# Nanobody variants against the crossbronx UBC core domain

The target was the UBC core domain of Protein crossbronx from Drosophila yakuba.

Target sequence: QQEYKILAEYKMIESEKLSGIYVIPSYVNSLQWFGVFFGRQGLYMESVFRFTILLPDRFPDDKSLPTIIFQQDVIHPHVCPYTHSLDVSHAFPEWRCGEDHLWQLLKYLQAIFSDPLDSIRGIEVDKLKNSEAAELLITNKEEYMARVQKNIKESKD

Starting nanobody sequence: QLQLQESGPGLVKPSETLSLTCTVSGGSVGNDKYSWGWIRQPPGKGLEWIGHINFLGFTFYNPSLENRVTISVDTSKNQFSLKLSSVTAADTAVYYCARWDLLSSNPLDVDYRGQGTLVTVSS

Structure prediction before any mutation:
């Protein structure tokens, strides 16, 4: 049953002991999870970004990707400024049932926030969810950091 | 069949608040996994995204307007609304209520749009 498979995904996350990222399924809807990301290094150090994970209807036996939506504005080349959704499609072109797991998705989230410049390597700027952020990160890091600091301040309120 | 219908005053005085409501039929503002909101087109200009609210209740506003915009939902009436404060003549436009796919990365690429309603800001 899906219920047991979702619990197994949660247990895998616990056993991976991901530092600085915490998630819990909703009691009302186990296909909706709440999460928080604590930035521990780099440009996003000190951040407390909350997000929602929306699992597709047949998850984990669904080829559709899980959706991650931040609960506030977060500047990042892989975060859509209009929906706050995280683009994971460059690392997960489709969900490989039985091989891809939520802990891998969360580890990817940590990696791209640890090194946002590396996260865009080999990707055409016009294929990024926030090409303006990518251009700013490349050409004006001080302004990028100022906008990140605004996001970090909002996350602590 | 989804339909979006704008309603509200067509004339608003400068410095007052523009208030519009969108009534949704053939869909559910509270339960359908979409975003709901507003775009506008000033006379002789292109479309401008105002903002939207997703089904989780989070709002997203055009930065150039964000201090003046409030978008809210009334699930009991299956409606959502726009309040734009401190209006000037520059806010004269045709206002459209709209629905976006939850993951749309282009704020002007709406999924459904109402017929539009002209709001004039004038003394």
């Amino acid at each position: 049953q899906q219920e047991y498979k979702i619990l197994a995904e949660y247990k895998m996350i616990e056993s991976e002991k991901l530092s600085g990222i915490y998630v819990i399924p909703s009691y009302v809807n186990s296909l909706q999870w709440f999460g928080v990301f604590f930035g521990r290094q780099g440009l996003y150090m000190e951040s407390v970004f909350r997000f929602t994970i929306l699992l597709p209807d047949r998850f984990p036996d669904d080829k559709s990707l899980p959706t991650i939506i931040f609960q506030q504005d977060v500047i990042h080349p892989h975060v859509c400024p209009y929906t706050h959704s995280l683009d994971v499609s460059h690392a997960f072109p489709e969900w490989r049932c039985g091989e891809d797991h939520l802990w891998q998705l969360l580890k990817y989230l940590q990696a791209i926030f640890s090194d946002p410049l590396d996260s865009i390597r080999g990707i055409e700027v016009d294929k990024l969810k926030n090409s303006e952020a990518a251009e700013l990160l490349i050409t004006n890091k001080e302004e990028y950091m100022a906008r990140v600091q605004k996001n970090i301040k909002e996350s602590k309120d | 069949q989804l339909q979006l219908q704008e309603s509200g005053p067509g004339l608003v005085k400068p410095s007052e608040t523009l208030s519009l409501t969108c009534t949704v039929s053939g869909g559910s503002v509270g339960n359908d996994k979409y975003s709901w909101g507003w775009i506008r087109q000033p006379p002789g200009k292109g479309l401008e995204w105002i903002g939207h609210i997703n089904f989780l209740g989070f709002t997203f506003y055009n930065p150039s307007l964000e201090n003046r915009v409030t978008i809210s939902v009334d699930t009991s009436k299956n409606q959502f609304s726009l309040k734009l404060s401190s209006v000037t003549a520059a806010d004269t436009a045709v206002y459209y209520c709209a629905r976006w796919d939850l993951l749309s990365s282009n704020p002007l690429d709406v999924d459904y749009r109402g017929q539009g309603t002209l709001v004039t800001v004038s003394s």

All structures here were computed, and every effect came from comparing predicted interfaces, not from measurement.

## CDR3 and CDR2 at the target's loops and strands

The first candidate changed S to Y at position 105 of the binder (numbered sequentially along the chain). Its predicted effect on binding, judged against the parent, meaning the best design so far, was a reduction. In CDR3, S105 had only grazed target C80, Y82 and K129, and with tyrosine there the binder could not be placed reliably. The ring may have been too large for this spot. The starting design remained the parent.

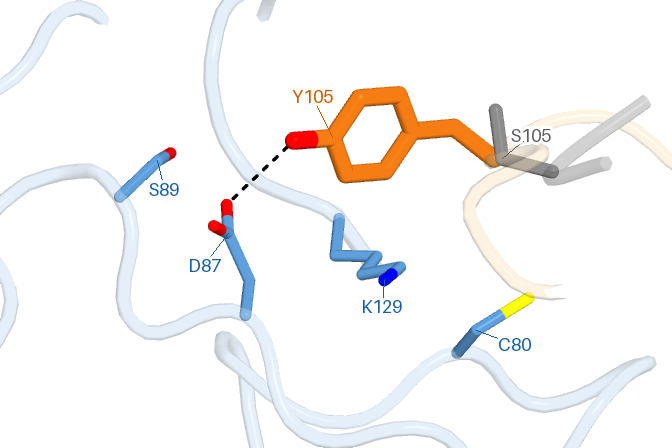
S to Y at position 105, with the old side chain in gray, the new one in orange, and target C80, D87, S89 and K129 in blue. Here and below, any dashes link polar atoms that lie close in one sampled model; only those that persist from model to model count as bonds in the text.

Two CDR2 mutations, F to V at position 55 and L to Y at position 56, together compromised predicted affinity. Binder F55 had rested on target L54 and binder L56 on target T52, both strand residues. The candidate had no dependable binding geometry. Shrinking one side chain while enlarging its neighbor could have spoiled the fit, but their effects could not be separated.

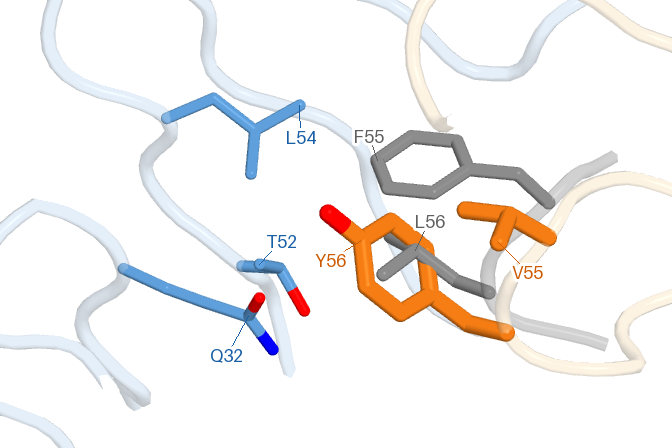
F to V at position 55 and L to Y at position 56, overlaid on the parent's pose, with target Q32, T52 and L54.

Under H to M at position 52 and F to Y at position 58, also in CDR2, the modelled interface became weaker. Binder H52 had hydrogen-bonded to the backbone of target Y82, while binder F58 lay against target Q71. Methionine cannot readily replace that bond, and tyrosine adds a hydroxyl that needs room and a partner. Either might have mattered, but the new complex was too uncertain to tell.

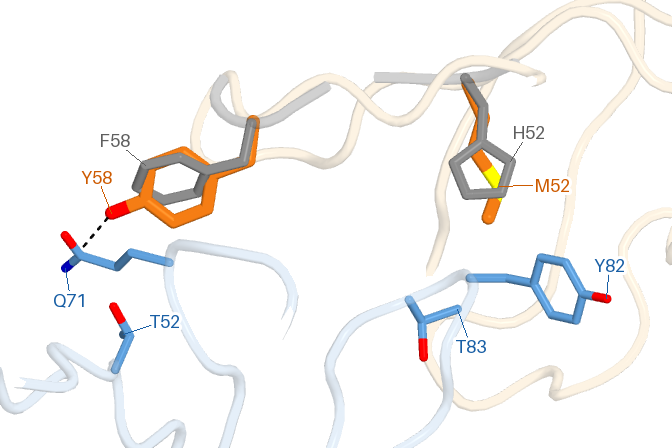
H to M at position 52 and F to Y at position 58, with target T52, Q71, Y82 and T83.

The computed effect of L to W at position 102 was a reduction in binding. This CDR3 leucine had made a nonpolar contact with I69 on a target strand. No convincing placement emerged with tryptophan, whose broad, rigid ring perhaps did not fit where leucine had.

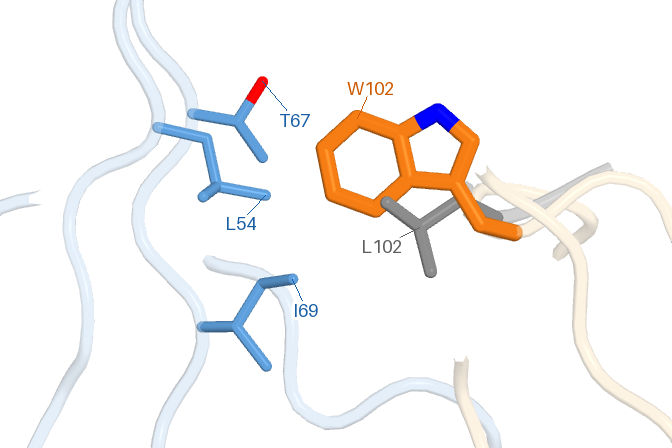
L to W at position 102, with target L54, T67 and I69.

For L to Q at position 56, predicted affinity was improved. Leucine had simply leaned on target T52, whereas glutamine formed a hydrogen bond with it. Nearby in CDR2, F58 gained a contact with target H84. Threonine carries a hydroxyl, so a polar neighbor plausibly suited it better than a purely hydrocarbon one. This candidate became the parent.

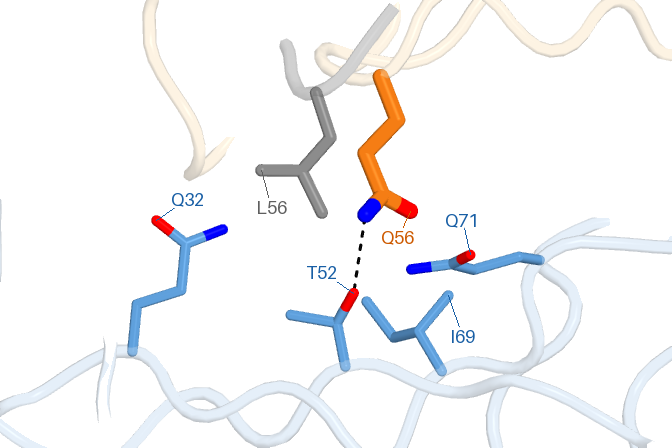
L to Q at position 56, with target Q32, T52, I69 and Q71.

With F to W at position 55 and P to K at position 107, the interface was expected to become much weaker. In the parent, binder F55 had covered target L54, and P107 in CDR3 had sat against target Y82. The candidate's contacts could not be established. A larger ring and a flexible, charged replacement for proline may have disturbed two separate nonpolar contacts, and neither mutation was kept.

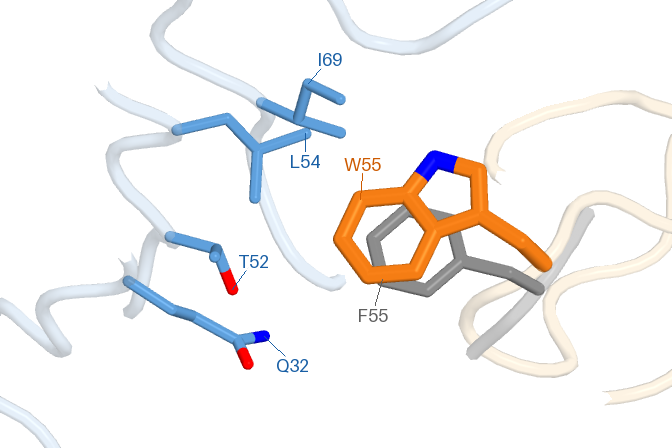
F to W at position 55, overlaid on the parent's pose, with target Q32, T52, L54 and I69.

## CDR1 and the ends of CDR3

The predicted effect of G to S at position 30 with N to S at position 31 was an improvement in binding. Neither CDR1 position held a steady contact with the target before or after, so the contacts did not explain the gain. An influence on the loop's shape was one possibility. Both serines were carried forward, along with Q56.

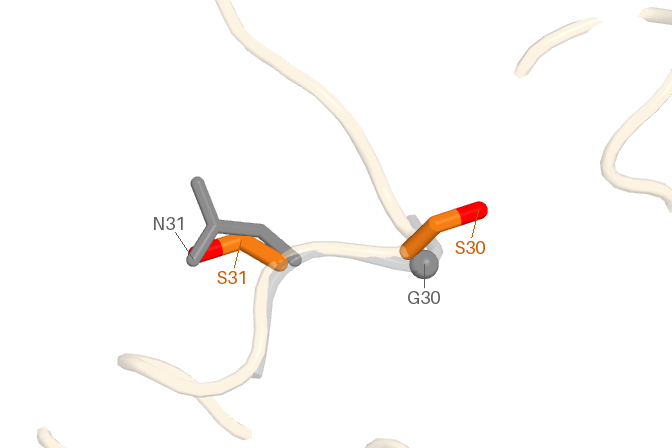
G to S at position 30 and N to S at position 31, with no target residue near enough to be drawn.

For S to Y at position 35, computed affinity was severely compromised. This CDR1 serine had made no lasting contact with the target, and the tyrosine candidate lacked a trustworthy bound arrangement. With no direct contact to lose, crowding by the added ring was a plausible cause. The parent was unchanged.

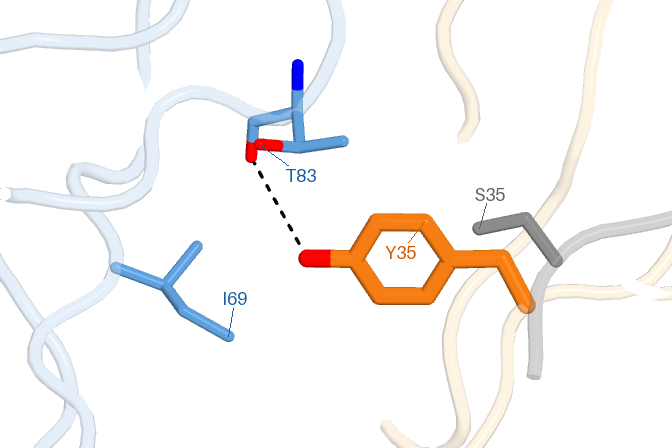
S to Y at position 35, with target I69 and T83.

Under S to Y at position 35 combined with W to N at position 100, the modelled interface became much stronger. Binder Y35 just reached target T83, while position 100 in CDR3 had no steady target contact as either residue. In CDR2, H52 gained packing against target Y82, and F58 against target D73.

Since tyrosine alone had fared so poorly, its effect evidently depended on position 100. Removing the bulky tryptophan may have made room for it and let CDR2 settle closer to the target. N100 was never tried alone, so its own share was unknown. Both mutations passed into the new parent.

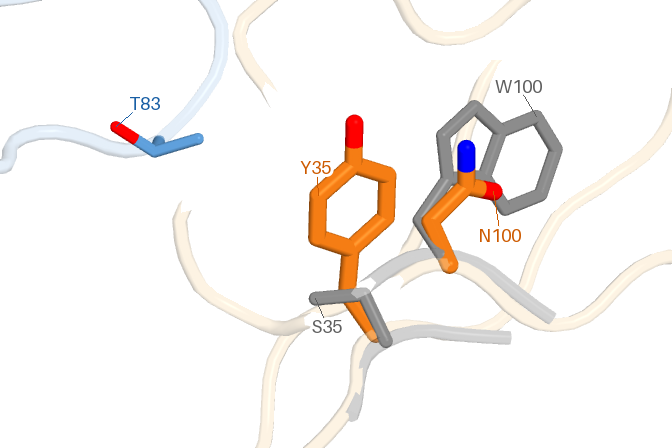
S to Y at position 35 and W to N at position 100, with target T83.

Judged against this parent, D to F at position 32 with P to N at position 107 brought a large reduction in predicted binding. D32 in CDR1 had been lying against target L54, and binder P107 against target Y82. The candidate gave no reliable complex. Phenylalanine suits a leucine chemically but may have lacked space, and asparagine gave up proline's rigid, nonpolar ring.

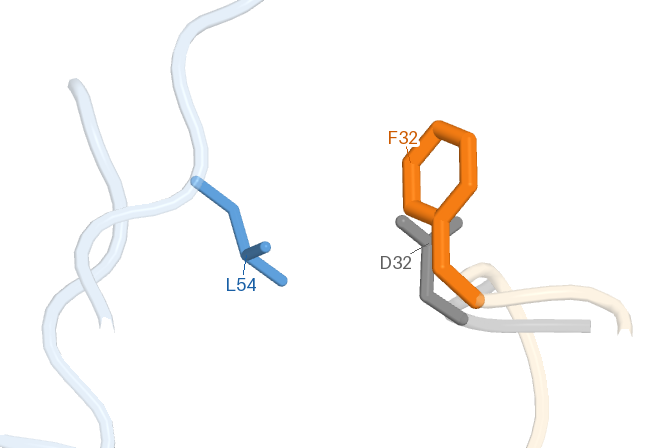
D to F at position 32, with target L54.

Predicted affinity for D to Y at position 32, made alone, was also badly compromised. The aspartate's contact with target L54 gave way to an uncertain binding mode. This isolated position 32 as sensitive, and suggested that aspartate's small size or its role in shaping CDR1 counted for more than extra aromatic surface.

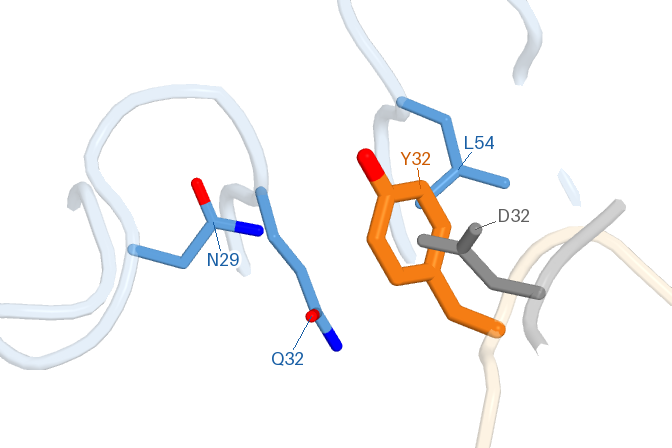
D to Y at position 32, with target N29, Q32 and L54.

## Around target T52, L54 and I69

Under Q to T at position 56, the modelled interface became neither appreciably stronger nor weaker. Glutamine's hydrogen bond to target T52 was replaced by a glancing contact, so that bond did not appear essential. Taken with the earlier leucine, the result pointed to a preference for a modestly sized polar side chain. The parent kept Q56.

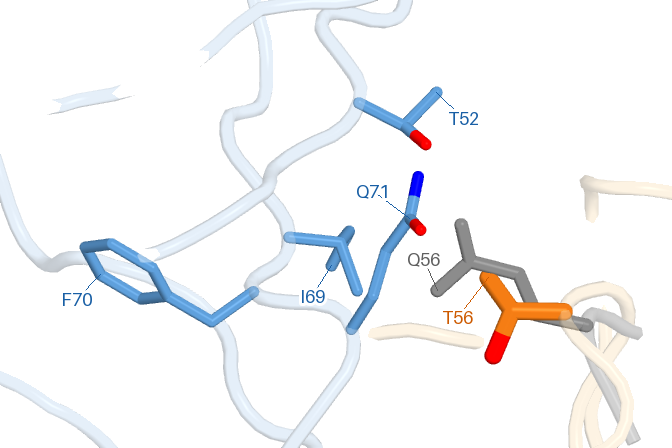
Q to T at position 56, with target T52, I69, F70 and Q71.

The computed effect of L to N at position 102 with S to H at position 104 was a steep reduction in binding. In CDR3, L102 had pressed against target I69 and S104 had brushed target T83. The new side chains could not be located with confidence. Asparagine is a poor partner for isoleucine, and histidine needs more room than serine, so either could have contributed.

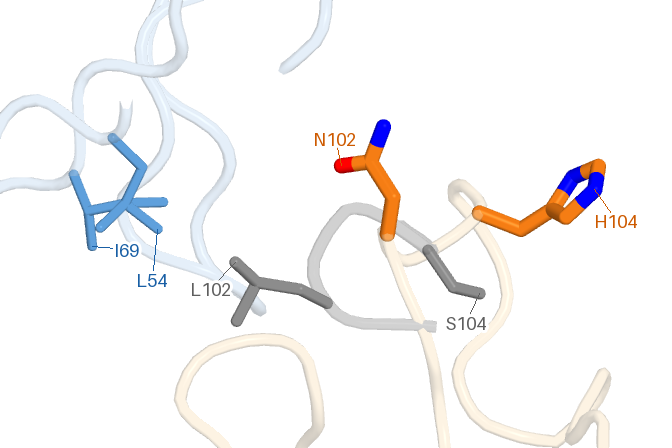
L to N at position 102 and S to H at position 104, overlaid on the parent's pose, with target L54 and I69.

For D to K at position 32 with P to D at position 107, expected affinity was heavily compromised. The parent's residues had met target L54 and Y82, respectively, and the candidate had no well-defined placement. Each mutation may have put an unsuitable charge beside a largely nonpolar side chain. Proline 107 was only ever replaced alongside another mutation, so its importance remained an inference.

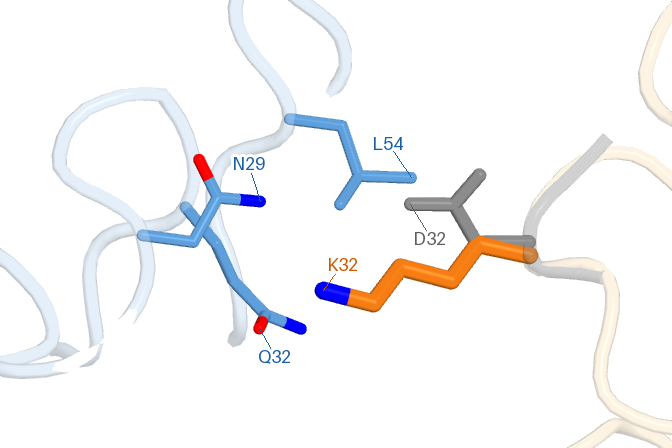
D to K at position 32, overlaid on the parent's pose, with target N29, Q32 and L54.

## The target loop from C80 to H84

With F to N at position 60 and S to Y at position 105, the interface was predicted to become far weaker. F60 in CDR2 had spread across target P81, Y82, T83 and H84, while binder S105 had skimmed target C80, Y82 and K129. No credible complex resulted. Tyrosine 105 had already been unfavorable in the starting design, and a small amide probably could not cover the loop as phenylalanine had.

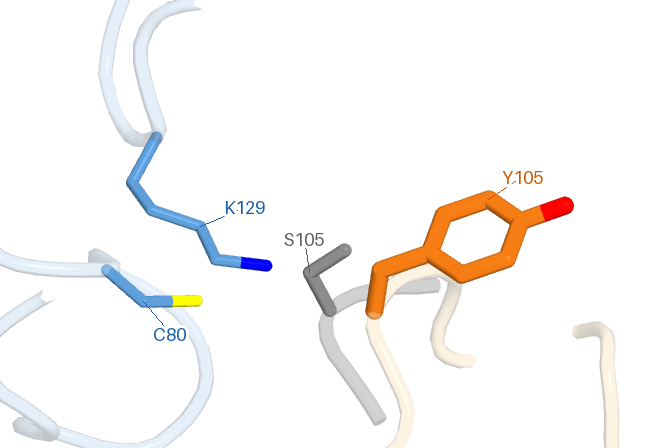
S to Y at position 105, overlaid on the parent's pose, with target C80 and K129.

The predicted effect of F to K at position 60 was a large reduction in binding. Lysine formed a salt bridge with target D73 and a hydrogen bond to the backbone of target P81, but of phenylalanine's broad packing it kept only the contact with target Y82. Elsewhere, binder Y35 settled against target T83 and hydrogen-bonded to its backbone, and the backbone of binder L103 gained a hydrogen bond to target K129. Binder F58, however, lost its contacts with target Q72 and D73.

The new polar interactions apparently did not repay the lost aromatic packing, perhaps because stripping water from a charged group is costly. The parent kept F60.

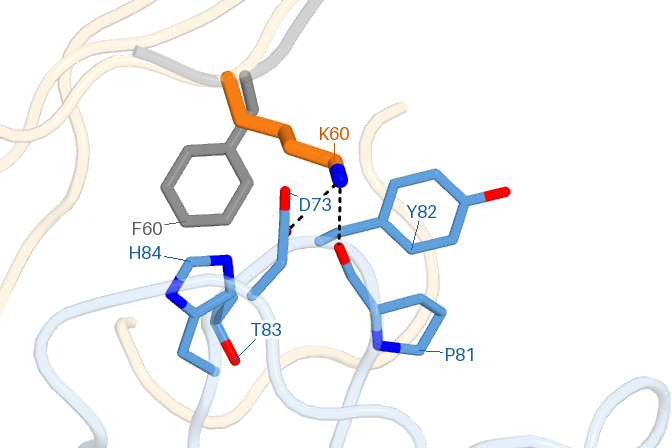
F to K at position 60, with target D73, P81, Y82, T83 and H84.

For N to R at position 54 with F to R at position 60, modelled affinity was severely compromised. N54 in CDR2 had made only a faint contact with target T83, beside the loop surface covered by binder F60. The candidate's geometry was unresolved. The loss was consistent with a need for the ring at position 60, though the long, charged side chain at 54 may have added to it.

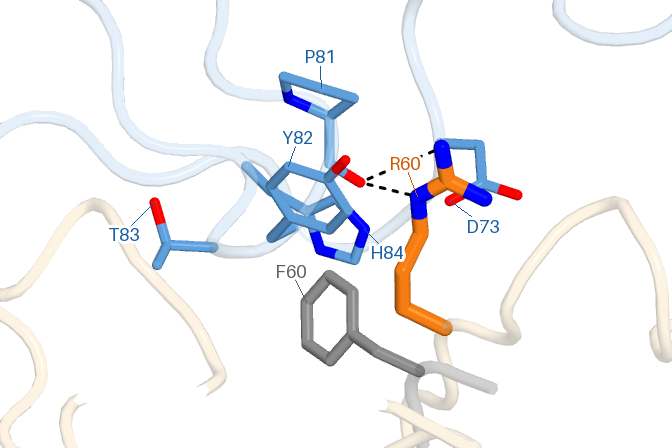
F to R at position 60, with target D73, P81, Y82, T83 and H84.

## The interface as a whole

The best design overall carried G to S at position 30, N to S at position 31, S to Y at position 35, L to Q at position 56 and W to N at position 100. It was predicted to bind far better than the starting nanobody, and its interface was modelled with confidence.

Final nanobody sequence: QLQLQESGPGLVKPSETLSLTCTVSGGSVSSDKYYWGWIRQPPGKGLEWIGHINFQGFTFYNPSLENRVTISVDTSKNQFSLKLSSVTAADTAVYYCARNDLLSSNPLDVDYRGQGTLVTVSS

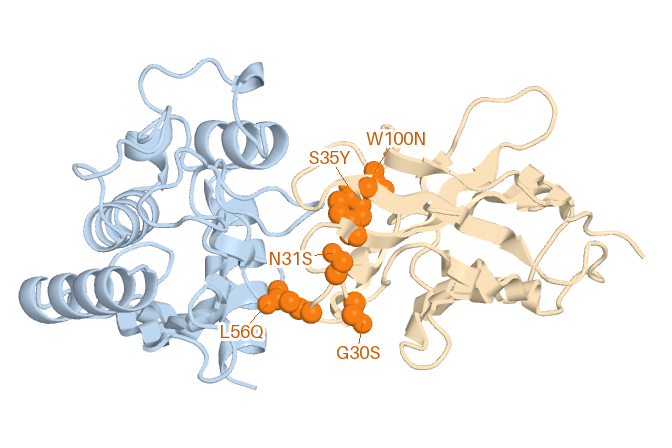
The whole final complex, with the target in pale blue, the binder in pale orange, and side chains that differ from the start as orange spheres.

The predictions favored a binder that surrounded target Y82 with rings: framework W49, H52 and F60 in CDR2, and P107 in CDR3, with H52 also hydrogen-bonding to the target backbone. Binder F58 extended this patch over target Q72, D73 and H84. On the strands, binder D32 and F55 met target L54, binder L102 and L103 met target I69 and T67, and binder Q56 met target T52. Single mutations supported phenylalanine at 60, aspartate at 32 and leucine at 102. The evidence for binder H52, F55, F58 and P107 came only from paired mutations, and W49 and L103 were never varied.

The predictions also favored a polar residue such as glutamine or threonine at binder position 56, the serine pair at 30 and 31, and tyrosine at 35 when accompanied by asparagine at 100. They disfavored bulky aromatics at 32, 102 and 105, tyrosine at 35 while W100 remained, and trading the ring at 60 for a charged side chain, even one that formed a salt bridge.